Nanobody variants against a bacterial VRR-NUC domain protein

The starting design was a nanobody that sat against a mostly helical face of its target, a bacterial VRR-NUC domain-containing protein, using its framework as well as all three CDRs. All structures and binding effects described here were predicted by computation, and none was measured.

Target sequence: MSVPIIPTEHQEQSLVIQYCNLRKIPIFHIPNGSYKSLTARIKSKKEGLKAGVPDLMIPVAKGNYHGLFIEMKRVKNSKVSVQQLKWIELLNKQGYKAIVCYGSSAAIKEIEEYIKEK

Starting nanobody, numbered sequentially like the target: QWQLVESGGGLVQAGGSLRLSCTASGFTVSNYTSGWYRQTAGNEREWVAAIITPGRTYYADSVKGRFTISRDNAKNTVYLQMNSLKPEDTAVYYCAAAIRVGGSQFKFKTYWGQGTPVTVSS

At the centre, the nanobody's T33, A50 and A98 covered target Q18, Y19 and L22. CDR2 placed Y58 against target Y19 and I108, while CDR3 laid F106 and F108 on target I17. From the framework, Y37 hydrogen-bonded to the backbone of target L22, W47 and W112 met target R23 and K24, and D61 formed a salt bridge with target K116. Each trial edited the best design so far, the template.

Trial 1 was T33F+Y58Q. In CDR1, T33 had hydrogen-bonded to target Q18 and touched L22; Y58 had rested on target Y19 and I108 and hydrogen-bonded to S105. The variant was predicted to bind worse. It had no reliable pose, and either the added bulk or the lost ring could have been responsible.

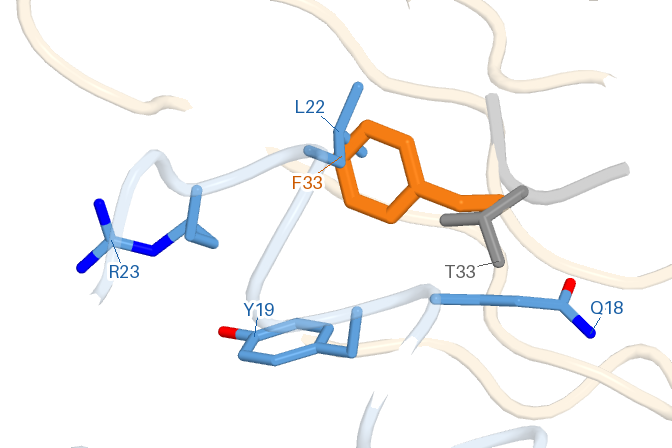
T33F laid onto the earlier pose near target Q18, Y19 and L22, with the old side chain gray, the new one orange and target residues blue. Here and below, any dashes link polar atoms that lie close in one sampled model; only those that persist from model to model count as bonds in the text.

Trial 2 made T53P in CDR2, where threonine had only grazed target L15. This was predicted to boost binding greatly and became the template. Proline settled against that leucine, and Y37 gained contact with target K24, although R56 lost its salt bridge to target E12. The nonpolar ring probably suited the leucine better and may also have stiffened the loop.

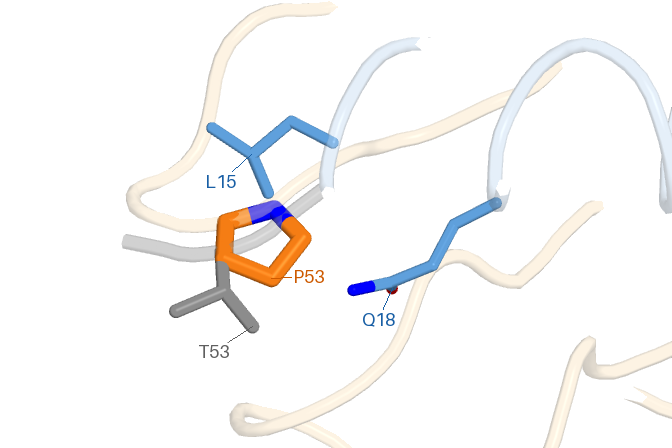
T53P beside target L15 and Q18.

Trial 3, Y58L+T110S, changed the ring lying on target Y19 and I108 and a CDR3 threonine hydrogen-bonded to the backbone of target N21. Predicted binding diminished sharply. With no dependable pose, neither edit could be singled out.

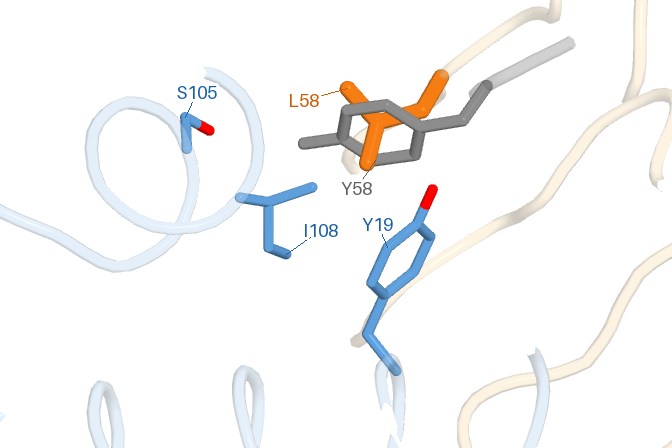
Y58L with target Y19, S105 and I108.

In trial 4, Y32A+A98M, both sites were near target Q18: Y32 in CDR1 had brushed it and A98 in CDR3 had sat against it. The pair was predicted to bind far worse and could not be placed with confidence. Methionine may have been too long for the space, though its effect was not isolated.

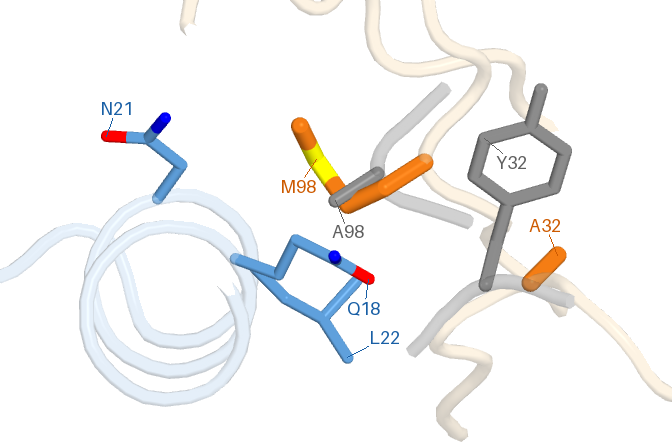
Y32A+A98M near target Q18, N21 and L22.

Trial 5 tested Y58H alone, changing the ring against target Y19 and I108. It was predicted to bind far worse. Histidine still reached both residues, while Y37 and W112 lost contact with target K24. A smaller, more polar ring was probably a poorer match for the hydrophobic patch.

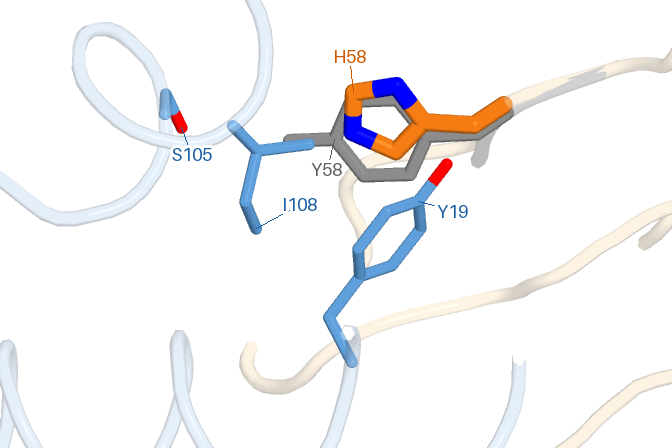
Y58H beside target Y19, S105 and I108.

Trial 6 was T33V+A98F. T33 had held target Q18 through side-chain and backbone hydrogen bonds and touched L22, and A98 had met the same glutamine. The edits were predicted to diminish binding greatly, leaving no trustworthy pose. A phenyl ring in place of a methyl group may have crowded the helix.

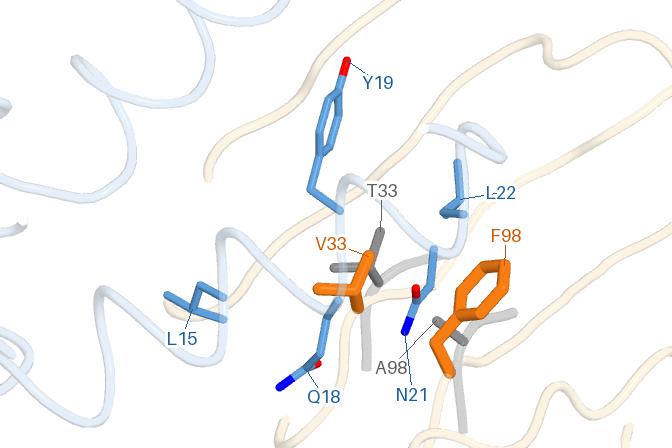
T33V+A98F among target L15, Q18, Y19, N21 and L22.

Trial 7 made F106H in CDR3, where phenylalanine had spanned target H10, Q13, S14, I17 and H29. Binding was predicted to be worse. Histidine kept no steady contact, though that loss alone need not explain the result.

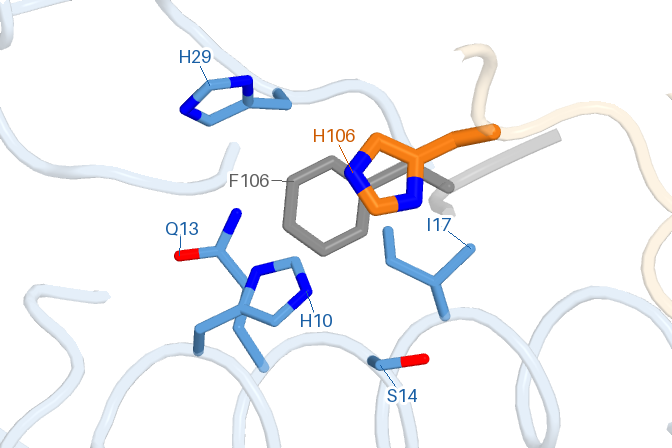
F106H with target H10, Q13, S14, I17 and H29.

Trial 8 took T33F by itself, replacing the threonine that lay on target Q18 and L22. The variant was predicted to bind far worse, and no convincing pose emerged. This central position probably lacked room for an aromatic ring.

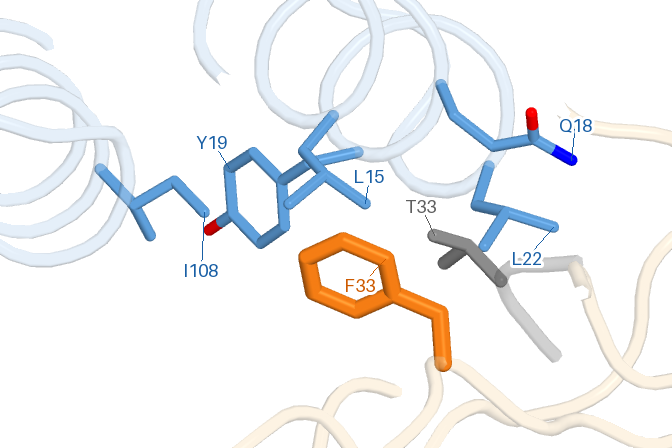
T33F near target L15, Q18, Y19 and L22.

Trial 9, P53K+Y58F, replaced the proline on target L15 and the tyrosine on target Y19 and I108. A large loss of binding was predicted. Both new residues kept those partners, and F58 also touched target S105, so the contacts explained little, although Y37 slipped off target K24. The lost rigidity, added charge or missing hydroxyl could each have mattered.

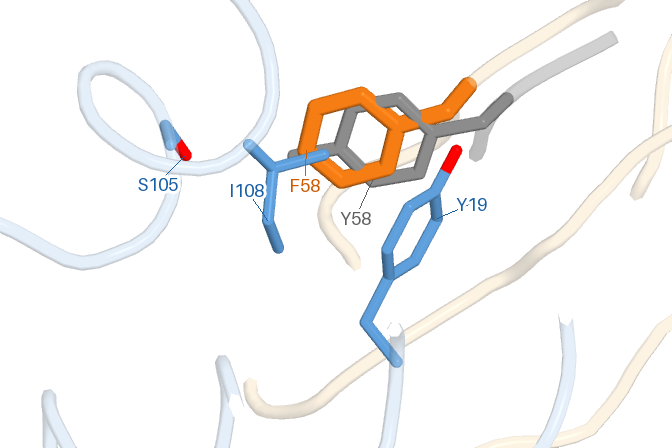
Y58F with target Y19, S105 and I108.

Trial 10 was Y58N+A98Y, at the tyrosine covering target Y19 and I108 and the alanine against target Q18. It was predicted to bind far worse, with its placement uncertain. Removing a ring at one site and forcing one into the other were both plausible causes.

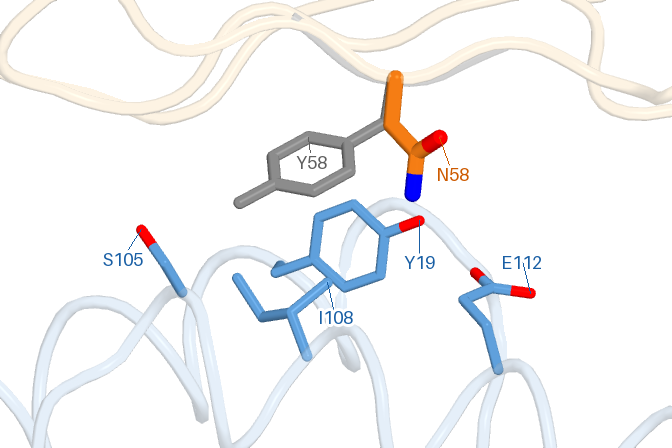
Y58N laid onto the earlier pose, with target Y19, S105, I108 and E112.

Trial 11, T33V+A98V, changed the threonine and alanine that shared target Q18. The variant was predicted to bind better and became the template. V33 gave up the side-chain hydrogen bond, kept the backbone one and contacted target Q18, Y19 and L22, while V98 reached target Q18, N21 and L22. Compact branched side chains apparently filled the space along the helix. Since trial 6 also carried V33, valine was clearly favored over phenylalanine at 98.

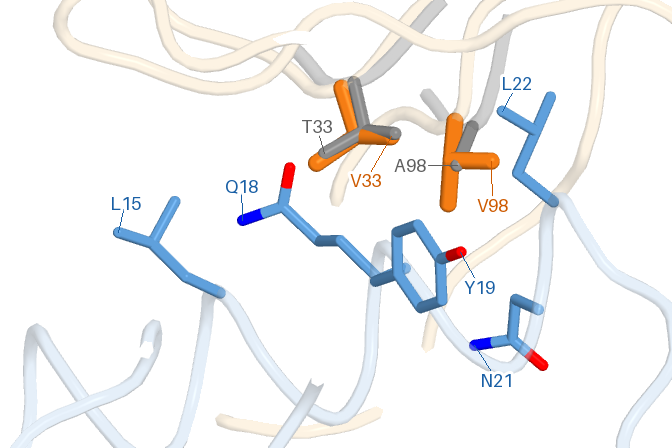
T33V+A98V among target L15, Q18, Y19, N21 and L22.

In trial 12, A50K+Y58F, both CDR2 residues had touched target Y19, and Y58 also target I108. The pair was predicted to diminish binding greatly. The nanobody took a different pose, with K50 on target V3 and near the like-charged target R74, and F58 without a stable partner. The original site probably could not accommodate a long, charged side chain at 50, though Y58F may have contributed.

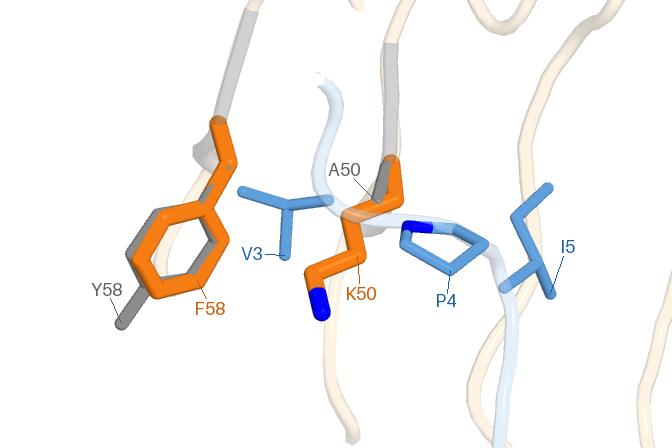
A50K+Y58F, with the old binder laid onto the new pose near target V3, P4 and I5.

Trial 13 made F106S, removing the ring that spanned target H10, Q13, S14, I17 and H29. Predicted binding was essentially unchanged, and the template stayed. Serine made no lasting contact, and the nanobody's Q105 left target H10. The ring therefore seemed dispensable in this template, and the contacts did not explain why histidine had been costly earlier.

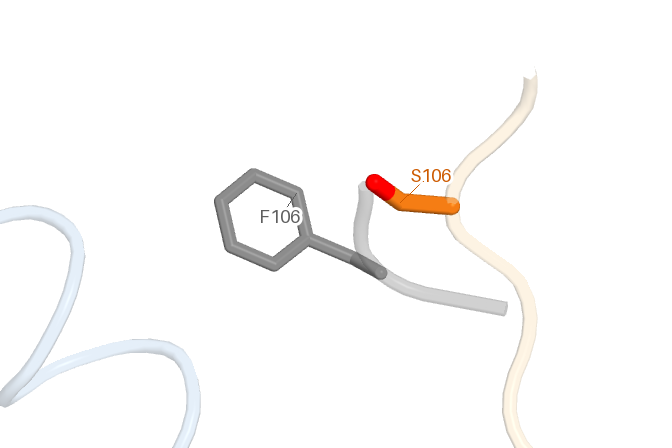
F106S, with the old binder laid onto the new pose and no target residue close enough to draw.

Trial 14 was Y32K, at the CDR1 tyrosine that only skimmed target Q18. The edit was predicted to boost binding and was carried forward. Lysine had no steady partner, V33 lost its backbone hydrogen bond to target Q18, and Q105 parted from target H10. The contacts did not account for the gain, though an effect on loop shape was possible.

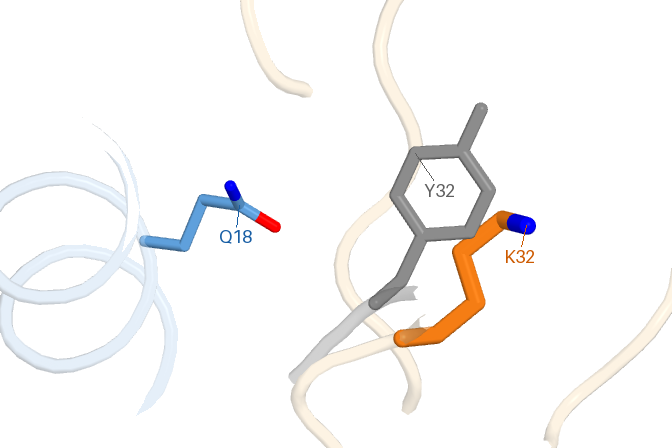
Y32K near target Q18.

Trial 15, V98A, restored alanine where valine had met target Q18, N21 and L22. This variant was predicted to bind worse. Alanine kept only the glutamine contact, and although V33 regained its backbone hydrogen bond, that apparently did not compensate. The single edit showed that V98 contributed in its own right, probably by filling the gap over the helix.

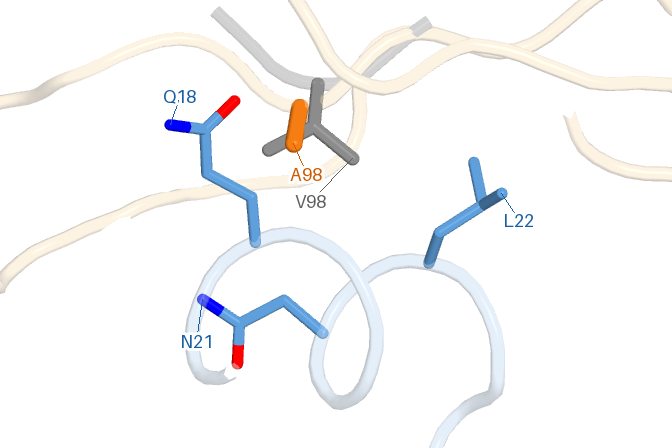
V98A beside target Q18, N21 and L22.

Trial 16 made A50W, at the alanine against target Y19. It was predicted to bind far worse and gave no reliable pose. As with lysine at this position, lack of room was the likely reason.

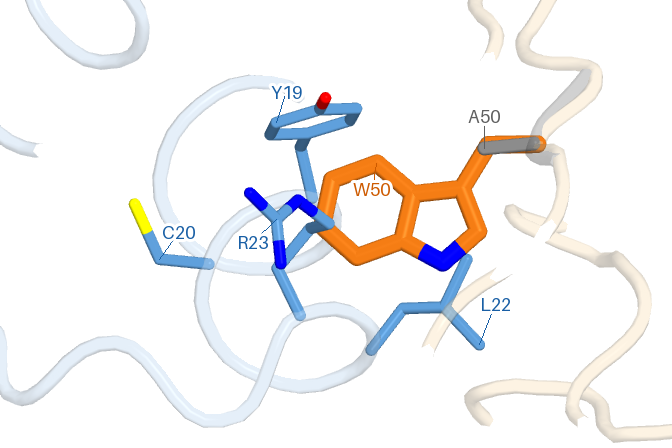
A50W laid onto the earlier pose, with target Y19, C20, L22 and R23.

The best design in the series was the template from trial 14, carrying Y32K+T33V+T53P+A98V. It was predicted to bind far better than the start, with moderate confidence in the modelled interface.

Final nanobody: QWQLVESGGGLVQAGGSLRLSCTASGFTVSNKVSGWYRQTAGNEREWVAAIIPPGRTYYADSVKGRFTISRDNAKNTVYLQMNSLKPEDTAVYYCAAVIRVGGSQFKFKTYWGQGTPVTVSS

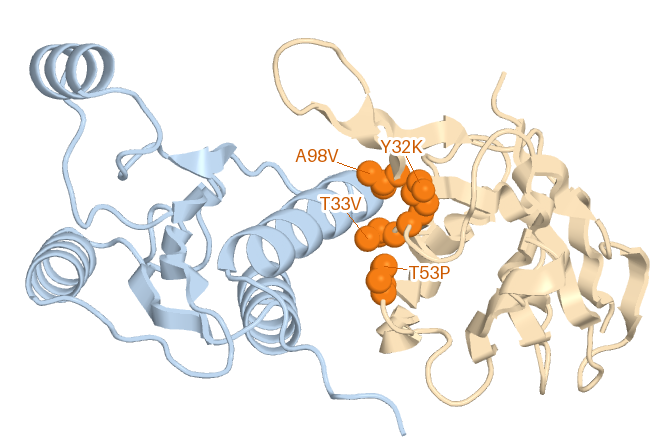
The whole final complex, with the target pale blue, the binder pale orange and side chains that differ from the start as orange spheres.

Against this target, the predictions favored a close, nonpolar fit along the helix bearing L15, Q18, Y19 and L22. On the binder, that meant proline at 53, a small residue at 50, and valines at 33 and 98, with only the valine at 98 tested separately. They also favored keeping Y58 over target Y19 and I108: every variant that replaced it fared worse, though only histidine was tried alone. Binder Y37, W47, R56, D61, F108 and W112 supplied the surrounding contacts and were never varied. At the binder's edge, lysine was preferred to tyrosine at 32 for unclear reasons, and 106 tolerated serine. The predictions argued against aromatic bulk at 33 or 50 and against histidine at 58 or 106, and, from paired edits only, against lysine at 50 or 53 and large side chains at 98.